# Designing an antibody Fv against ribosomal protein uL23

The target is uL23, a protein of the large ribosomal subunit, from Katanobacteria.

Target sequence: MNTTREVILKPMMTEKTAKVTDKGVYAFSVATWANAQQIKEAVFALFGVKAINVHTIMTKGEIKRSPKSRQLFKKPNSKKAYVTIEKGKKIDIFESLKG

Starting antibody Fv: VH: QVQLQQSGPELVRPGVSVKISCKGSGYFSTDDFIHWVKQSHAESLEWIGVIDLEDGFTNYNQKFKDKATMTVDISSSTAYLELARLTSEDSAIYYCARTRRGSPDMRYWGQGTLVTVSS VL: DIVMTQTPKFLLVSAGDKVTITCKASQSYVSGLTWYQQKPGQSPKLLIYYVDKRYAGVPDRFTGSGYGTDFTFTISTVQAEDLAVYFCQQHLAYSSTFGGGTKVEIK

The predicted pose of the binder on its target:
């Protein structure tokens, strides 16, 4: 059902997340069902680096009112992961944000 | 700035083996991966496998598992691809390519080694 | 494993035309989708990595985009020097799959 390859959805490449890469911390959008171990395994599969710590944050989808229909709807939940990798390594995709 | 220099063309008979080299102009690092890629014609690139220079771990495309053997000599900064029991279907240009840990895109390629298996 | 279906196989265009090449992956994952250019007699050259990131020195006319399993490479105004075969690639640190290639020729 779930595989390591589907765990990491995209890198989170913002000004804020670019700053933390100097401390070896990298941010990703991840599957909402993914746990810390699955995220560590996915980072290793994608980049060949070992994660030493993973911190996840779930953001519940906001309930909003449609201006047209006046009906409520819910945006999808999302999950972020802040991944600390082994010292002396880096994940290069975030370098474009610093430039 | 690592350049990859591959060994020269090979013309061989069917049934024999060939060993292709790929030498880095600088040190290979434990952060390097060496990949091998087969090009049978202009619109055909096939990934053969990768060797992780940190610990020597290899992973092969299943198609090439019984055909190819990848090794590395860290002290000479040279990677090797051995191809066994050659047939005409093995005639191709073989490339080495380097990726770095954390950056799996292939930025550095060797010039290619032409292998021709004559009948 | 993963199959990359790249279309079209061949394009004959005039200088200044827009070139569009697509790749469809048999499984969804994003982080490793890469585009290469291979000019006649040369090794492949990295253009776009991680779907849409242009490698250093690559002109602005080359762009990548995509989501899920569907990815697009575009040359906004093709130049004579862009005559090449273009390949997409889906890769992980320890595995890789190439698309079938697209030959672009300029009239």
């Amino acid at each position: 059902m779930n595989t390591t390859r589907e765990v990491i959805l995209k890198p989170m490449m913002t000004e804020k997340t670019a700053k933390v890469t100097d401390k070896g911390v990298y941010a990703f959008s991840v599957a909402t069902w993914a746990n810390a171990q699955q995220i560590k395994e996915a980072v290793f599969a994608l980049f060949g680096v070992k994660a030493i710590n993973v911190h996840t944050i779930m953001t519940k989808g906001e309930i909003k009112r449609s201006p047209k229909s006046r009906q409520l709807f819910k945006k999808p939940n999302s999950k972020k992961a802040y991944v600390t990798i082994e010292k002396g390594k880096k994940i290069d995709i975030f370098e474009s944000l610093k430039g | 700035q690592v350049q990859l220099q591959q060994s020269g063309p090979e013309l061989v008979r069917p049934g024999v083996s060939v060993k292709i080299s790929c030498k880095g102009s600088g040190y290979f690092s434990t952060d390097d991966f060496i990949h091998w890629v087969k090009q049978s014609h202009a619109e055909s690139l096939e990934w053969i496998g990768v060797i992780d220079l940190e610990d020597g771990f290899t992973n092969y495309n299943q198609k090439f598992k019984d055909k190819a053997t990848m090794t590395v000599d860290i002290s000479s900064s040279t990677a090797y691809l051995e191809l066994a029991r050659l047939t005409s279907e093995d005639s191709a240009i073989y490339y080495c390519a380097r990726t770095r840990r954390g950056s799996p895109d292939m930025r550095y390629w060797g010039q290619g080694t032409l292998v021709t298996v004559s009948s | 494993d993963i199959v990359m279906t790249q279309t079209p196989k061949f394009l004959l265009v005039s200088a200044g035309d827009k070139v569009t090449i697509t790749c469809k992956a048999s499984q969804s994952y994003v982080s490793g989708l890469t585009w290469y250019q291979q000019k006649p007699g040369q090794s492949p050259k990295l253009l776009i990595y991680y779907v849409d990131k242009r490698y250093a020195g690559v002109p602005d006319r080359f762009t990548g985009s995509g989501y899920g399993t569907d990815f697009t490479f575009t040359i906004s105004t093709v130049q004579a020097e862009d005559l090449a075969v273009y390949f997409c690639q889906q890769h992980l640190a320890y595995s890789s799959t190439f698309g079938g290639g697209t030959k672009v020729e300029i009239k």

The site on the target includes a helical stretch, F44 to F47, followed by G48 and V49 in a loop. It also takes in residues from T4 to M13, the strand residue F28, and a loop running from K89 to I93. Numbering is sequential along each chain shown.

None of these binders has been made or assayed, so every structure and binding effect is a prediction. Each round makes one substitution in the template, meaning the best design so far.

## 1. Heavy-chain R101->H

Heavy-chain R101->H, in CDR-H3, is predicted to impair binding. The arginine hydrogen-bonds to the backbone of target G48 and lies against G48, V49 and K89, despite sharing the lysine's charge. The histidine variant cannot be placed reliably, perhaps because its shorter side chain cannot reach that backbone. The template keeps arginine.

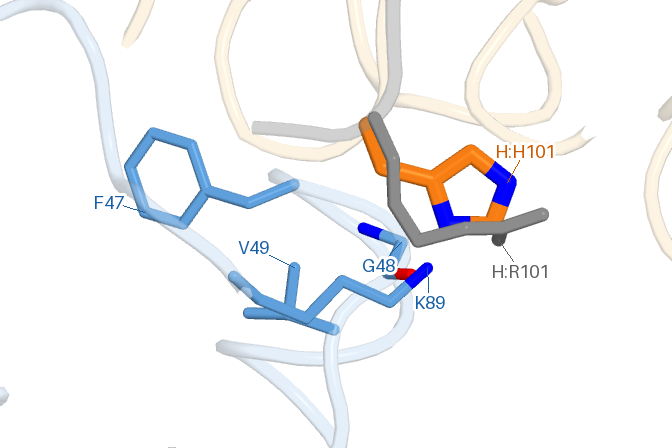
Heavy-chain R101->H, with the old side chain gray, the new one orange, and target F47, G48, V49 and K89 blue. Only one of the repeated predictions is pictured each time, with dashes for its possible hydrogen bonds; the text follows the consensus of the predictions, so the two can differ.

## 2. Heavy-chain R101->F

Heavy-chain R101->F is expected to hurt badly and is dropped. No dependable binding geometry emerges. Phenylalanine offers nonpolar surface, but its ring cannot hydrogen-bond to target G48, which suggests that packing alone is insufficient here.

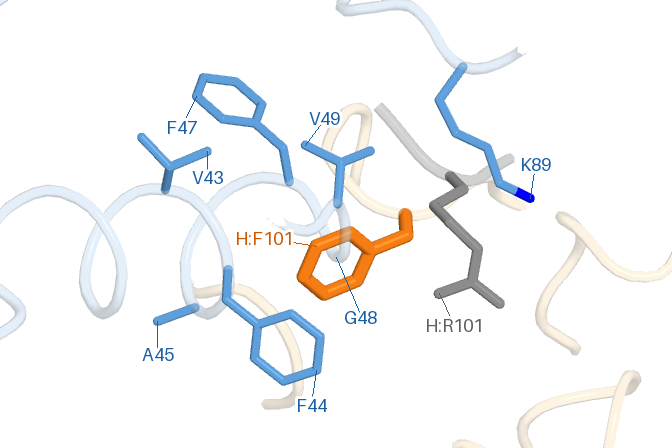
Heavy-chain R101->F, overlaid on the template's pose, with target F47, G48, V49 and K89.

## 3. Heavy-chain G102->I

With heavy-chain G102->I, the Fv is far less likely to bind, by the model. This CDR-H3 glycine makes backbone-to-backbone hydrogen bonds with target F47 and D92, while the variant has no trustworthy placement. A branched side chain probably prevents such a close approach, and glycine stays.

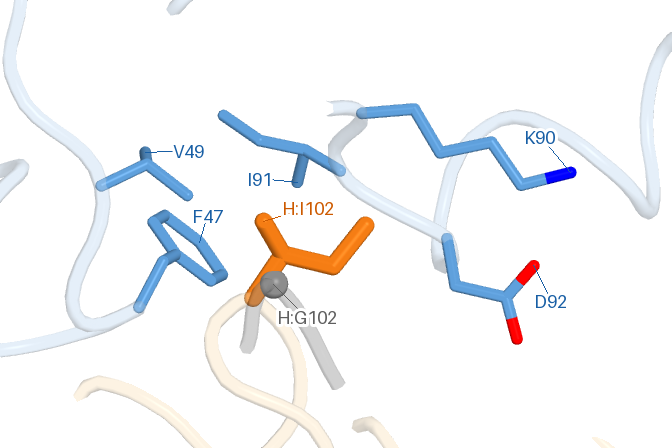
Heavy-chain G102->I, overlaid on the template's pose, with target F47, V49, I91 and D92.

## 4. Heavy-chain R101->E

Heavy-chain R101->E is predicted to impair binding severely and is not kept. Glutamate could in principle pair with target K89, yet the model finds no convincing complex. Across all the replacements tried, the likeliest explanation is that arginine's reach and its hydrogen bond to target G48 outweigh the nearby repulsion.

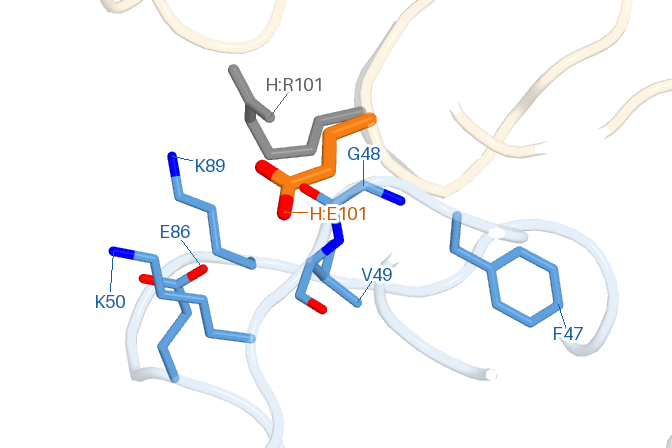
Heavy-chain R101->E, overlaid on the template's pose, with target G48, V49, K50 and K89.

## 5. Light-chain K53->I

Light-chain K53->I, in CDR-L2, is expected to help, and it enters the template. The lysine only grazes target M13 and S96, whereas isoleucine rests against target I93. A nonpolar side chain plausibly suits this hydrophobic neighbour better. Elsewhere, heavy-chain E54 gains a salt bridge with target K89, which may also contribute.

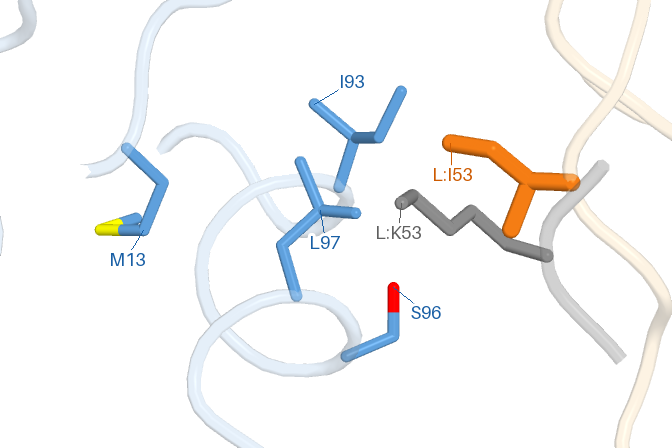
Light-chain K53->I with target M13, I93, S96 and L97.

## 6. Light-chain Y50->N

By the model, light-chain Y50->N makes the Fv much less likely to bind. In the template, this CDR-L2 tyrosine lies against target P11 and I93. Asparagine leaves the binding mode uncertain, probably because a small polar amide cannot cover those nonpolar residues as a ring does. Tyrosine is retained.

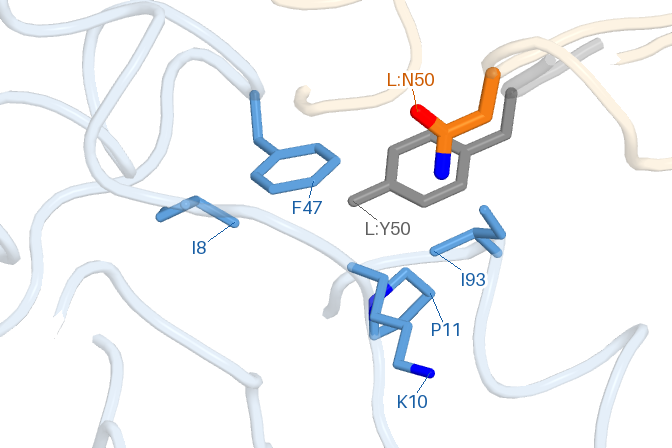
Light-chain Y50->N, overlaid on the template's pose, with target P11, F47 and I93.

## 7. Light-chain A93->P

Light-chain A93->P, in CDR-L3, is expected to hurt greatly and is discarded. Alanine forms main-chain hydrogen bonds with the backbone of target A45 and L46 and contacts F47. The variant lacks a reliable fit. Proline has no amide hydrogen and restricts the backbone, so it probably disrupts this pairing with the end of the helix.

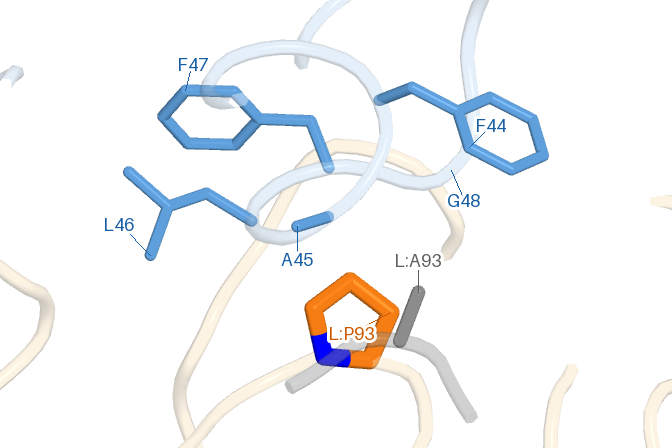
Light-chain A93->P with target F44, A45, L46, F47 and G48.

## 8. Heavy-chain G102->M

Heavy-chain G102->M is predicted to impair binding sharply, so glycine remains. The model can no longer place the Fv with confidence. Flexible methionine fares like branched isoleucine, suggesting that the backbone bonds to target F47 and D92 leave little room for a bulky side chain of either shape.

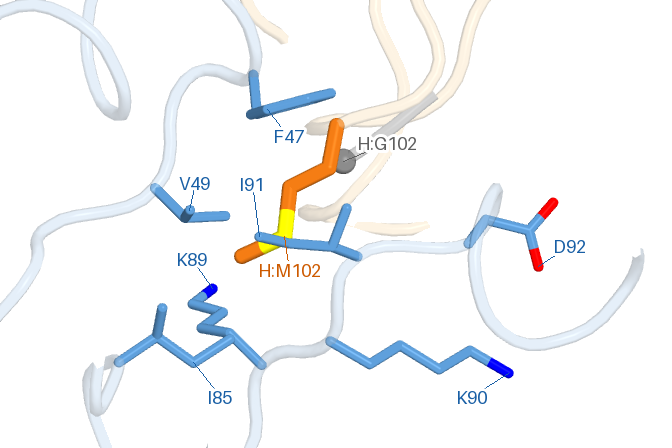
Heavy-chain G102->M, overlaid on the template's pose, with target F47, V49, I91 and D92.

## 9. Light-chain S31->Y

Light-chain S31->Y, in CDR-L1, leaves predicted binding about the same and is not adopted. Serine makes only glancing contact with target I8 and L46. Tyrosine reaches target K10 and P11, but light-chain Y50 loses its own contact with P11, so the gain and loss may cancel.

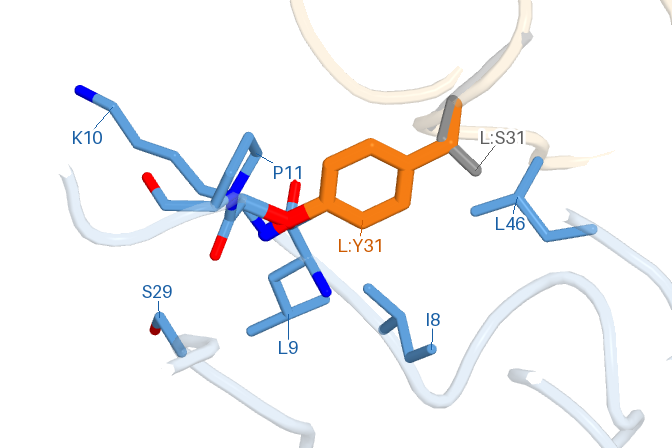
Light-chain S31->Y with target I8, K10, P11 and L46.

## 10. Light-chain V30->I

Light-chain V30->I is expected neither to help nor to hurt appreciably. The CDR-L1 valine touches target L9, and isoleucine adds target I8 and L46. Heavy-chain S103 also gains a hydrogen bond to target D92. These added contacts do not explain the flat outcome, and the template keeps valine.

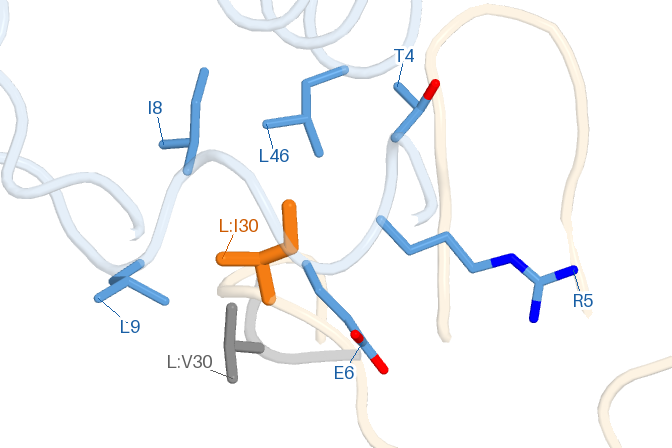
Light-chain V30->I with target E6, I8, L9 and L46.

## 11. Light-chain S31->L

Light-chain S31->L is predicted to improve binding and is carried forward. Where serine hardly reaches the surface, leucine settles against target I8, P11 and L46. The benefit comes even though heavy-chain E54 loses its salt bridge with target K89 and light-chain Y50 loses contact with target P11. Leucine seems to fit this hydrophobic patch better than tyrosine, which lies toward target K10 and P11.

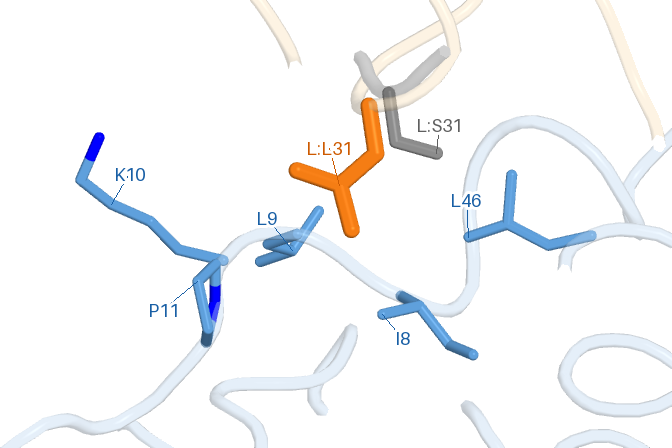
Light-chain S31->L with target I8, P11 and L46.

## 12. Light-chain L31->D

Light-chain L31->D leaves the Fv far less likely to bind, by the model, and leucine stays. No well-defined complex is found. Aspartate resembles leucine in shape, but it would probably bury a charge against the nonpolar target residues I8, P11 and L46, shedding water at considerable cost.

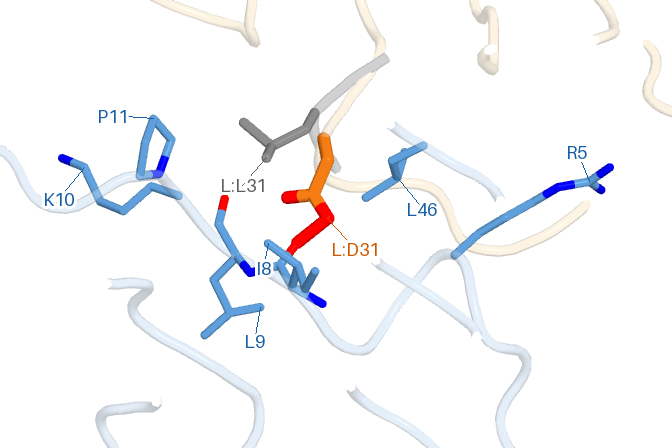
Light-chain L31->D with target I8, K10, P11 and L46.

## 13. Light-chain H91->Q

Light-chain H91->Q, in CDR-L3, is expected to help and joins the template. Histidine just brushes target L46, and glutamine has no persistent target contact. Elsewhere, light-chain Q27 gains packing against target R5, while light-chain I53 loses contact with target I93. The local contacts do not explain the benefit, which may come indirectly from loop positioning.

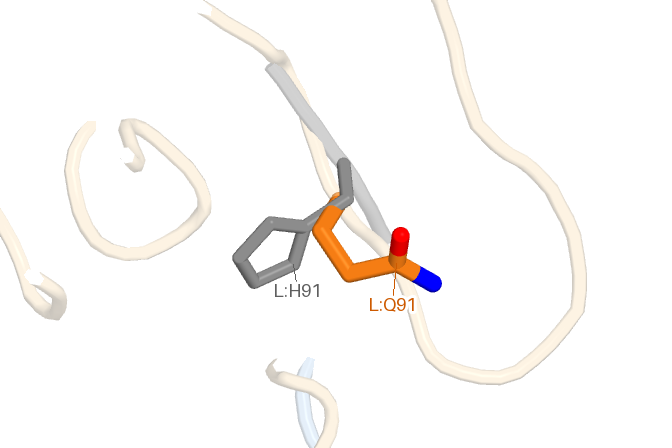
Light-chain H91->Q, with no target residue near enough to be drawn.

## 14. Light-chain A93->P

Light-chain A93->P, now made in the updated template, is again predicted to impair binding severely. Alanine still bonds to the backbone of target A45 and L46 and touches F47, while proline yields no credible arrangement. The same backbone requirement appears to hold, and alanine is kept.

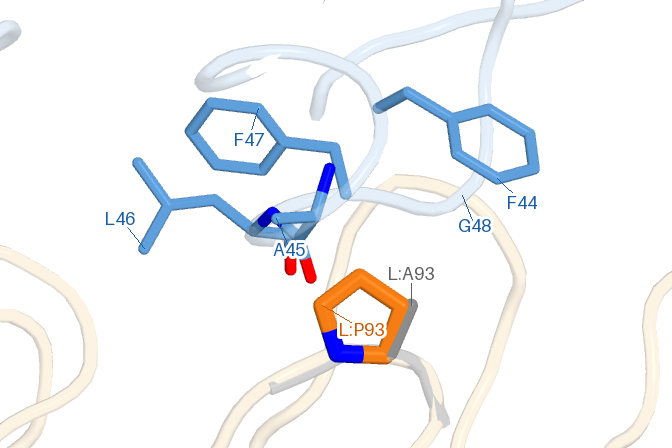
Light-chain A93->P, overlaid on the template's pose, with target A45, L46 and F47.

## 15. Heavy-chain P104->Y

Heavy-chain P104->Y, in CDR-H3, is expected to hurt greatly and is rejected. Proline only skims target L46 and F47, whereas tyrosine sits against F47. Light-chain I53 regains target I93, but light-chain Q27 loses a hydrogen bond to target R5. These changes hardly account for so large a penalty. Proline may be holding its loop in a useful shape.

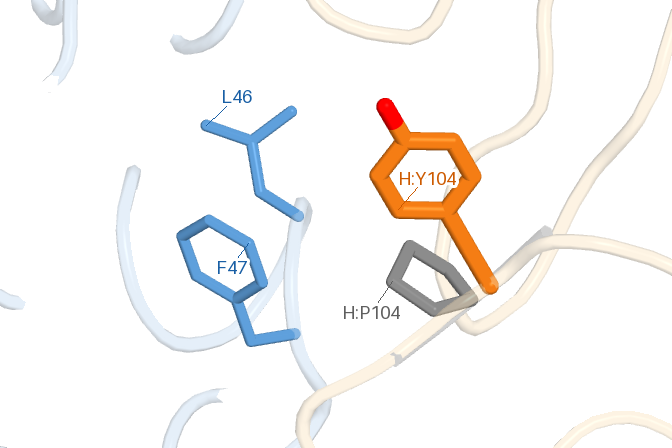
Heavy-chain P104->Y with target L46 and F47.

## The resulting design

The best design is the template from round 13, carrying light-chain K53->I, S31->L and H91->Q. It is predicted to bind far better than the starting Fv, with moderate confidence in the modelled interface.

Final sequence: VH: QVQLQQSGPELVRPGVSVKISCKGSGYFSTDDFIHWVKQSHAESLEWIGVIDLEDGFTNYNQKFKDKATMTVDISSSTAYLELARLTSEDSAIYYCARTRRGSPDMRYWGQGTLVTVSS VL: DIVMTQTPKFLLVSAGDKVTITCKASQSYVLGLTWYQQKPGQSPKLLIYYVDIRYAGVPDRFTGSGYGTDFTFTISTVQAEDLAVYFCQQQLAYSSTFGGGTKVEIK

In this complex, light-chain L31 also reaches target F28, light-chain I53 rests on target M13, and heavy-chain E54 again pairs with target K89.

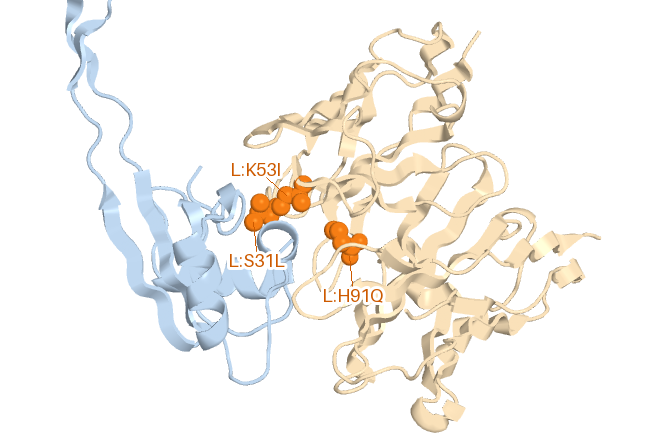
The whole final complex, with the target pale blue, the binder pale orange, and side chains that differ from the start as orange spheres.

## What this target wants

The predictions favor close backbone pairing around the end of the target helix. That calls for arginine at heavy-chain 101 to reach target G48, glycine at heavy-chain 102 to approach target F47 and D92, and a residue with a free backbone amide, such as alanine, at light-chain 93. Salt bridges from heavy-chain D31 and E54 to target K89, and from heavy-chain R107 to target D92, accompany this core, though no round tests them.

On the surrounding nonpolar surface, the predictions favor leucine at light-chain 31, tyrosine at light-chain 50 and isoleucine at light-chain 53. They also prefer light-chain Q91 and heavy-chain P104, despite little direct contact.

They argue against replacing heavy-chain R101 merely to relieve repulsion, adding bulk at heavy-chain 102 or 104, trading light-chain Y50 for a small polar residue, and placing an acid at light-chain 31 or proline at light-chain 93. Extra contacts alone do not ensure better predicted binding.